The binder covers a largely helical surface of an XRE family transcriptional regulator from Jeotgalibacillus. Charged and polar side chains surround an exposed leucine on one helix, with a loop and a second helical stretch alongside. All structures and outcomes here are computed predictions, and none has been tested by experiment.

Target sequence: MTREELMELIAGKMKLIRTEANYTQDRMAHVIGVSKKTLVQIEKGRVLPNWTTVVTVCALFREQEILMNLVGGDALEIAELLAREEIDHRKEKTLGGKIWWAEIKIESDIKLQRNLISKHFRIIDDEQYRLFSTFNEQEAKARFDELVQLQRDILS

Starting binder sequence: SLRTLYISYKLLKNGKSDEAAAYLKQNAPDVYDKVIAKYKKNNGPDEEVPDDAIVELALVVLKQ

Co-folded model of the target and the binder:
């Protein structure tokens, strides 16, 4: 997934994201920090939201059904990955949604998963906390082996 | 009701949005009516609700 693809996905569902929240266009424009005119143009498919608008929607609406189904889970995580390329998490719990994730590898209560929609990888612990995220498969596998070894060292 | 939503969603994913919305209307009219009301409340009473929007908002209404 690219930034432009996320911008297009958000633009296409902006009206439904707003409708789920029970917002008018006036209220939504205020909430996400754009003019009402800009929001109307986005909802009509005439312009794409800029990146800062996309990030704002991902942050404020990350738990909504429309947005979670659109990106395969946590939209803010997707925005962060597109901005930073990788994330080391500390005590960030998953938002659920087992149907979006394929199990790649499981060792020592640590799971490597791939998102079926965004195609990014994540590593979670047995309590469903996110430990690491990336779009790069080789980085994900390397980090998985490192985290498994760290856990084995702690338990020994 | 969850089975009805699942079937409607499968029809939507197969490009059959009109059939998906019709199935939802026939088999879960309470959910369908709530979606119509929610959409019109937030977008205007004269706005026609697209068939795909009906199916996508059905999960939202069901969870509320």
């Amino acid at each position: 997934m690219t930034r432009e693809e996320l911008m297009e996905l958000i633009a296409g569902k902006m009206k439904l994201i707003r409708t789920e929240a029970n917002y008018t266009q006036d209220r939504m424009a205020h909430v996400i920090g754009v003019s009402k005119k800009t929001l109307v143009q986005i909802e009509k498919g005439r312009v794409l939201p800029n990146w800062t608008t996309v990030v704002t929607v991902c942050a404020l609406f990350r738990e909504q059904e429309i947005l979670m189904n659109l990106v395969g889970g946590d939209a803010l995580e997707i925005a962060e990955l597109l901005a930073r390329e990788e994330i080391d998490h500390r005590k960030e719990k998953t938002l659920g949604g087992k149907i979006w994730w394929a199990e790649i590898k499981i060792e020592s209560d640590i799971k490597l998963q791939r998102n079926l929609i965004s195609k990014h990888f994540r590593i979670i612990d047995d309590e469903q906390y996110r430990l690491f995220s990336t779009f790069n498969e080789q980085e994900a596998k390397a980090r998985f082996d490192e985290l498994v070894q760290l856990q084995r060292d702690i338990l020994s | 009701s969850l089975r009805t939503l699942y079937i409607s969603y499968k029809l939507l994913k197969n490009g059959k949005s009109d059939e998906a919305a019709a199935y939802l209307k026939q088999n879960a009219p309470d959910v369908y009516d709530k979606v119509i009301a929610k959409y019109k409340k937030n977008n205007g009473p004269d706005e026609e609700v697209p068939d795909d929007a009906i199916v996508e908002l059905a999960l939202v209404v069901l969870k509320q």

## Round 1

Changing N to Y at position 43, in the binder's third helix, makes the modelled interaction much weaker. N43 lies against target K15 and hydrogen bonds to target R18 and T19. The variant cannot be placed reliably, but a long aromatic side chain probably cannot reproduce the close polar fit of a small amide. The starting design remains the running best.

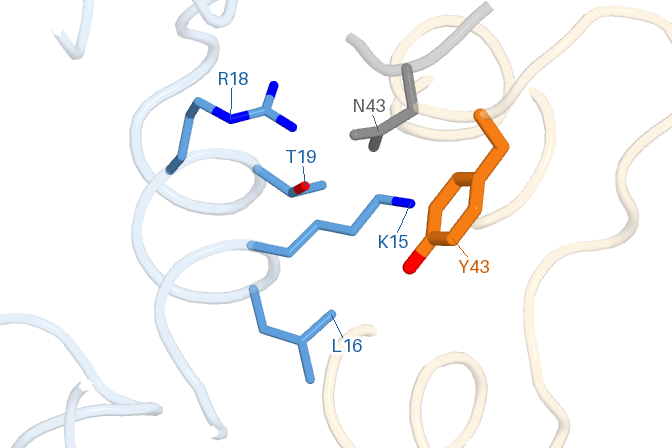
N to Y at position 43, overlaid on the earlier pose near K15, L16, R18 and T19, with the old side chain gray, the new one orange and target residues blue. Throughout, dashed lines are the polar contacts of just the one model drawn; the text counts only contacts that most of the models share.

## Round 2

E to R at position 56, in the fourth helix, is expected to hurt badly. E56 forms a salt bridge with target K13 and rests on target L16. No dependable pose emerges with arginine, whose positive charge would plausibly repel the lysine that glutamate attracts. E56 stays.

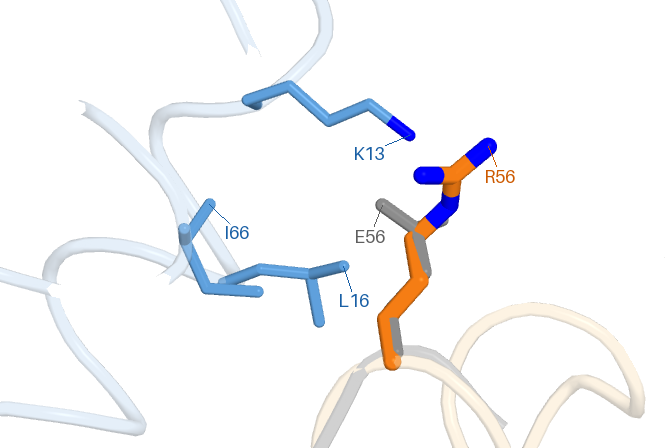
E to R at position 56, overlaid on the earlier pose beside target K13, L16 and I66.

## Round 3

With E to H at position 56, the modelled interaction is essentially unchanged. Histidine replaces the salt bridge to target K13 with a hydrogen bond, keeps target L16 and also reaches target I66. Elsewhere, binder N42 shifts its packing from target T19 to Y23. The added nonpolar contact may offset the lost charge pair, suggesting that a negative charge is not essential here. The running best is unchanged.

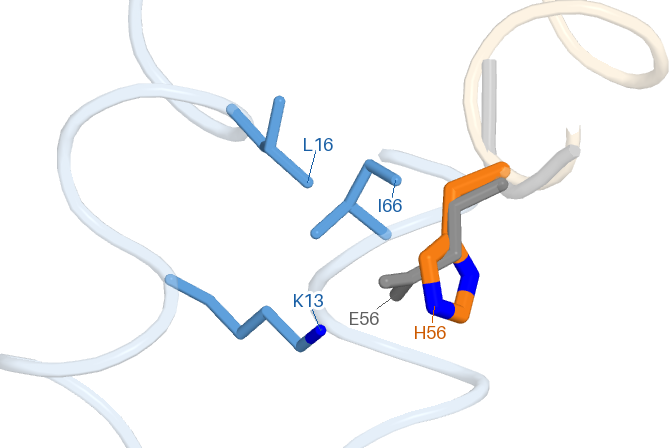
E to H at position 56, with target K13, L16 and I66.

## Round 4

K to Y at position 38 and K to A at position 63 together weaken the modelled interaction. In the third helix, K38 lies along target T19 and E20 and hydrogen bonds to N22 and the E20 backbone. In the fourth, K63 forms a salt bridge with target E65. The variant's placement is uncertain. Removing positive charge near these glutamates is a plausible cost, though neither substitution can be blamed individually, and both are dropped.

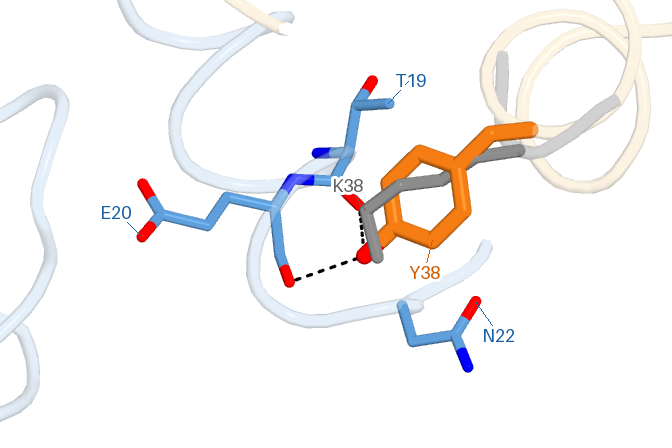
K to Y at position 38, with target T19, E20 and N22.

## Round 5

Combining N to T at position 42 with N to Y at position 43 is expected to hurt severely. N42 sits against target T19 and N22 and hydrogen bonds to N22 and the Y23 backbone, while its own backbone bonds to target R18. The variant has no trustworthy pose. Since tyrosine at 43 causes a large predicted loss by itself, this result says little about threonine at 42. Neither is kept.

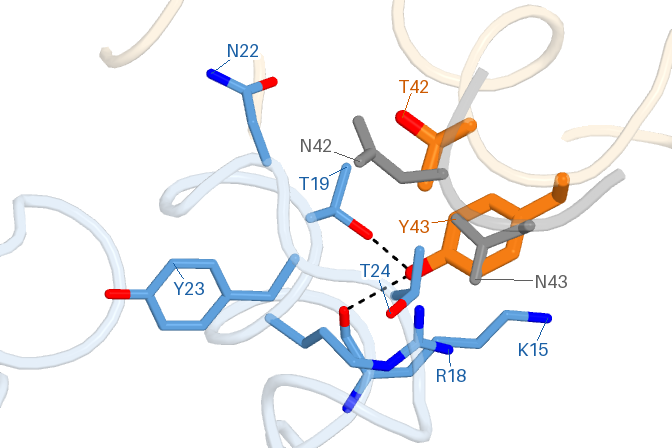
N to T at position 42 and N to Y at position 43, with target K15, R18, T19, N22, Y23 and T24.

## Round 6

L to K at position 59, in the fourth helix, leaves the modelled interaction about where it was. Lysine preserves the leucine's contact with target E65 and adds a salt bridge to it, while binder L57 loses touch with target T19. Binder K63 already pairs with E65, so another positive partner may add little. The running best retains L59.

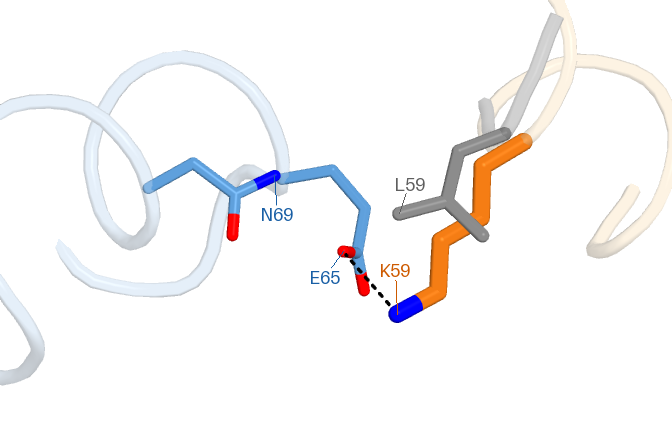
L to K at position 59, with target E65 and N69.

## Round 7

The modelled interaction gets far weaker on changing L to I at position 57. This fourth-helix leucine nestles against target L16 and T19, and with isoleucine the binder finds no reliable position. The side chains are equal in size and similarly hydrophobic, so shape is the likely issue: isoleucine branches nearer the backbone, which may spoil the fit or strain the helix. L57 stays.

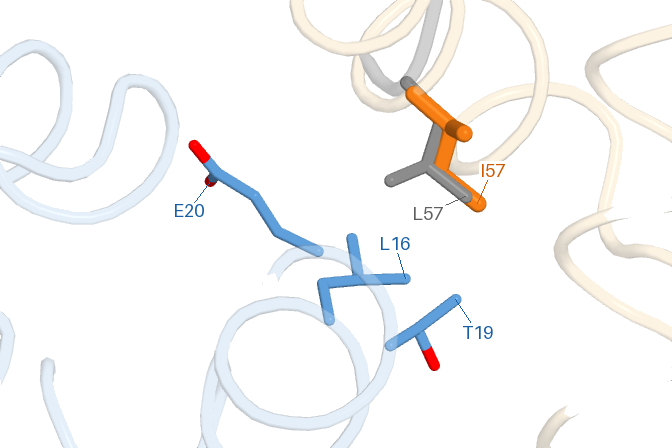
L to I at position 57, overlaid on the earlier pose near target L16, T19 and E20.

## Round 8

N to F at position 42 makes the modelled interaction stronger. Phenylalanine gives up the asparagine's side-chain hydrogen bonds and its contact with target T19, but keeps the backbone bond to target R18 and lies against target N22 and Y23. Binder Y39 also settles onto target K15, while binder K38 loses its bond to the target E20 backbone. A ring covering this loop seems to be worth more than polar bonds that water could also supply. This variant becomes the running best.

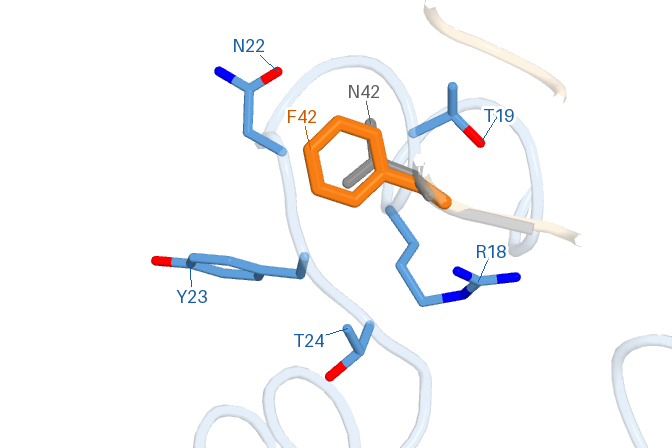
N to F at position 42, with target R18, T19, N22, Y23 and T24.

## Round 9

Y to H at position 9 and Y to F at position 39 bring no appreciable change in the modelled interaction. Y9, in the first helix, only grazes target N69, and histidine makes no persistent contact. F39, in the third helix, touches target K15 and L16 just as tyrosine does, suggesting that the hydroxyl is dispensable in this design. The pair is not carried forward.

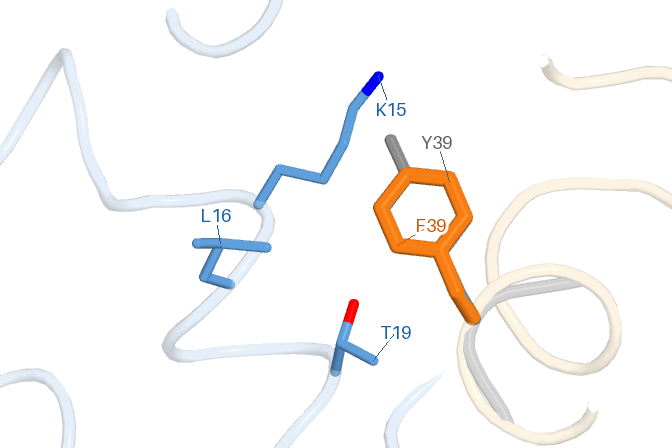
Y to F at position 39, with target K15, L16 and T19.

## Round 10

Substituting E to N at position 56 is expected to hurt greatly. The glutamate's contacts with target K13 and L16 have no clear counterpart, because the variant's pose is unreliable. Asparagine is short and neutral, so it probably gives up the salt bridge without the compensating surface that histidine offers. It is also less suited to a helix. The running best keeps E56.

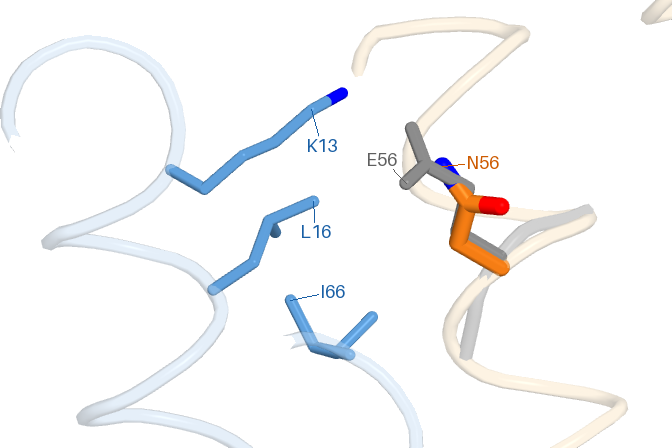
E to N at position 56, overlaid on the earlier pose beside target K13, L16 and I66.

## Round 11

V to Q at position 60, in the fourth helix, makes the modelled interaction much weaker. Valine touches both target E20 and E65, whereas glutamine retains only E20. Binder F42 gains contact with target T24, binder E56 reaches target I66, and binder K38 moves a hydrogen bond from the target's T19 backbone to that of E20. A compact nonpolar group may fit best between the glutamates, although these modest shifts do not fully explain so large a loss. V60 stays.

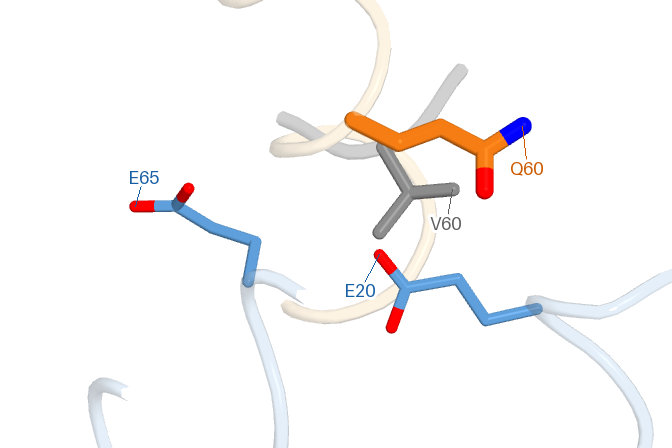
V to Q at position 60, with target E20 and E65.

## Round 12

Changing F to R at position 42 sharply weakens the modelled interaction. Phenylalanine covers target N22 and Y23, and its backbone bonds to target R18, whereas the arginine variant cannot be positioned with confidence. Both asparagine and phenylalanine are accommodated here, so the trouble may be a long, positively charged side chain close to R18. F42 is retained.

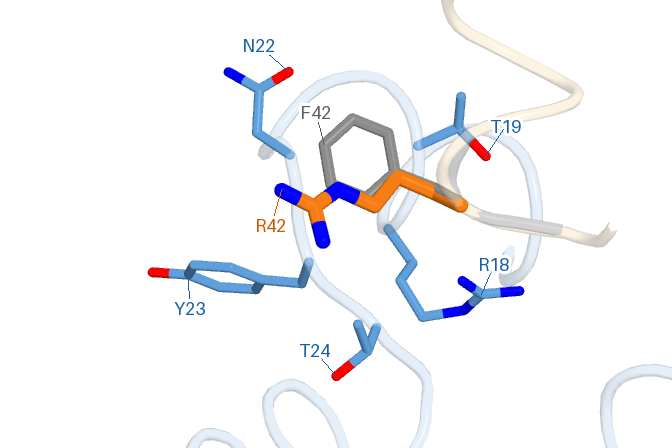
F to R at position 42, overlaid on the earlier pose near target R18, T19, N22, Y23 and T24.

## Round 13

L to M at position 5 and Y to Q at position 9, both in the first helix, are together expected to help. Position 5 has no lasting contact with the target before or after, and glutamine loses the tyrosine's faint touch on target N69. The contacts do not explain the gain, and neither substitution can be credited alone. Both enter the running best.

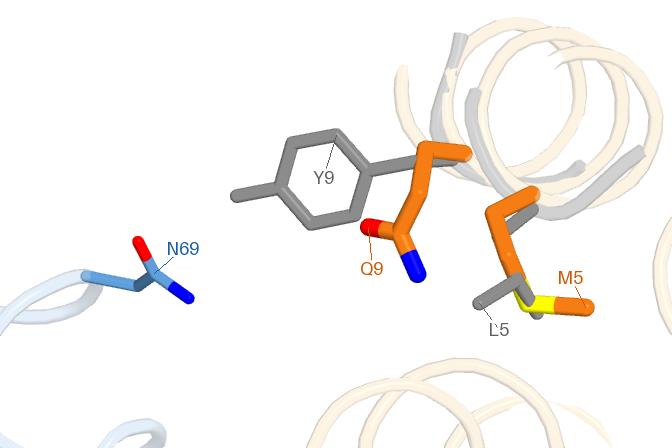
L to M at position 5 and Y to Q at position 9, with target N69.

## Round 14

With A to K at position 53 and E to A at position 56, the modelled interaction gets far weaker. Both fourth-helix residues originally rest on target L16, and E56 also pairs with target K13. No convincing pose is found for the variant. Lysine may be unwelcome near target K13 and K15, and alanine removes the salt bridge while offering little surface, but their effects cannot be separated. Both are discarded.

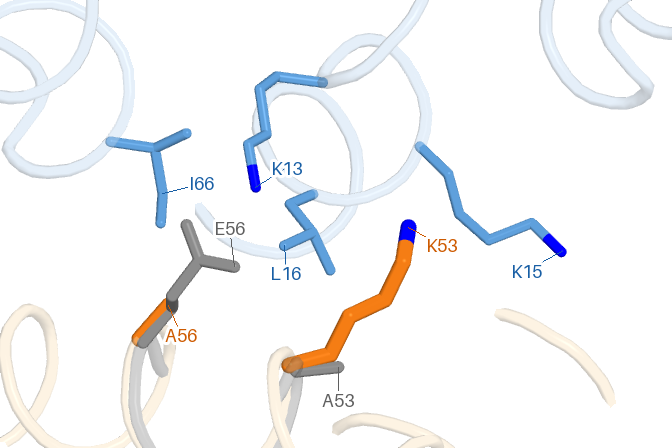
A to K at position 53 and E to A at position 56, overlaid on the earlier pose near target K13, K15, L16 and I66.

## Round 15

K to Y at position 10 together with E to I at position 56 strengthens the modelled interaction. Position 10, in the first helix, stays out of steady contact with the target. Isoleucine loses the salt bridge to target K13 but spreads across target L16, E65, I66 and N69, and binder D52 takes over the pairing with that lysine.

The binder's own K13 now hydrogen bonds to the backbone of target I99, and binder L57 reaches target E20. Meanwhile, binder K38 loses its packing on target E20 and its bond to the T19 backbone, and binder Y39 leaves target K15. Broader nonpolar coverage with the charge pair preserved is a plausible explanation, though a contribution from Y10 cannot be excluded. The running best takes both substitutions.

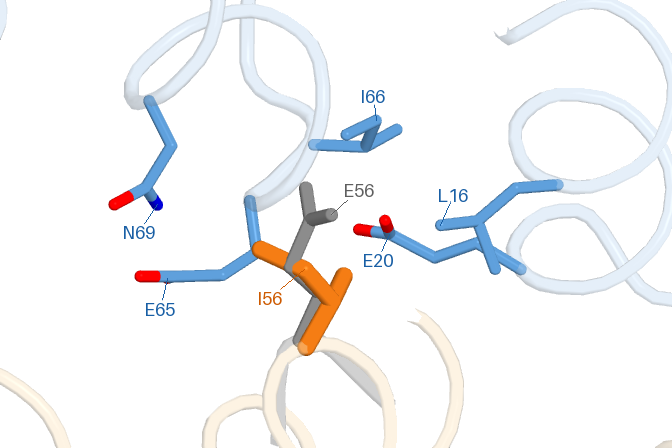
E to I at position 56, with the old binder overlaid on the new pose beside target L16, E20, E65, I66 and N69.

## Round 16

E to K at position 47 and A to E at position 53 are together expected to hurt. E47, in a binder loop, forms a salt bridge with target K15, while lysine there makes no sustained contact. E53 picks up that salt bridge and still touches target L16. Binder K38, Y39 and F42 gain contacts with target E20, K15 and T24, respectively. However, binder D52 loses target K13, binder K13 loses target I99, and binder I56 loses target E65. Relocating the acidic partner of K15 may therefore disturb the fit elsewhere. Neither substitution is kept.

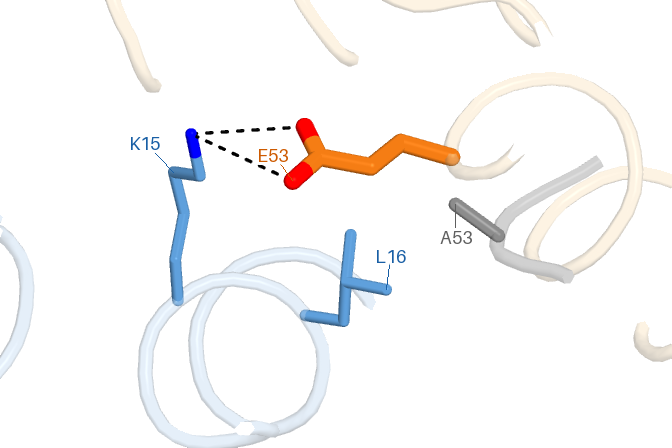
A to E at position 53, with target K15 and L16.

## The resulting design

The best design overall comes from round 15 and carries M5, Q9, Y10, F42 and I56. Its modelled interaction is much stronger than that of the starting design, and its interface is predicted with confidence. In this complex, binder Q9 also rests against target I99.

Final binder sequence: SLRTMYISQYLLKNGKSDEAAAYLKQNAPDVYDKVIAKYKKFNGPDEEVPDDAIVILALVVLKQ

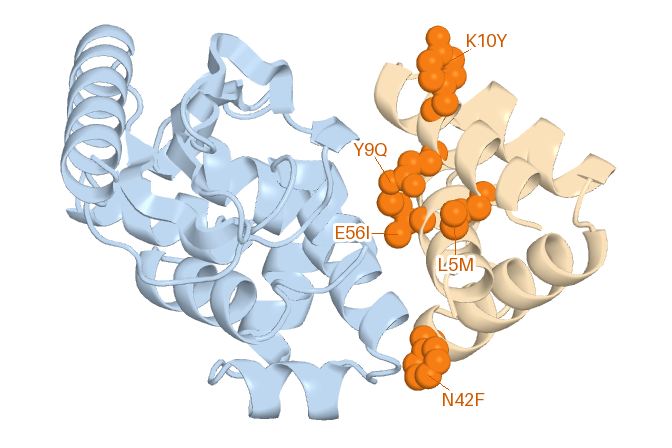
The whole final complex, with the target pale blue, the binder pale orange and side chains that differ from the start as orange spheres.

## What the predictions favor

The predictions favor a closely fitted nonpolar face on the binder's fourth helix. A53, I56 and L57 gather around target L16, with I56 extending to target I66, and V60 sits between target E20 and E65. On the third helix, they favor an aromatic ring at 42 against target N22 and Y23, beside a small amide at 43 that bonds to target R18 and T19. Complementary charges border this core: binder E47 with target K15, binder D52 with target K13, and binder K63 with target E65. Binder K38 and K13 add hydrogen bonds to target N22 and the I99 backbone, respectively.

The predictions disfavor arginine at 42 or 56, tyrosine at 43, asparagine at 56, isoleucine at 57 and glutamine at 60. Histidine at 56 and lysine at 59 appear tolerated without benefit. The support for I56 and the first-helix changes comes only from paired substitutions, so their individual value remains uncertain.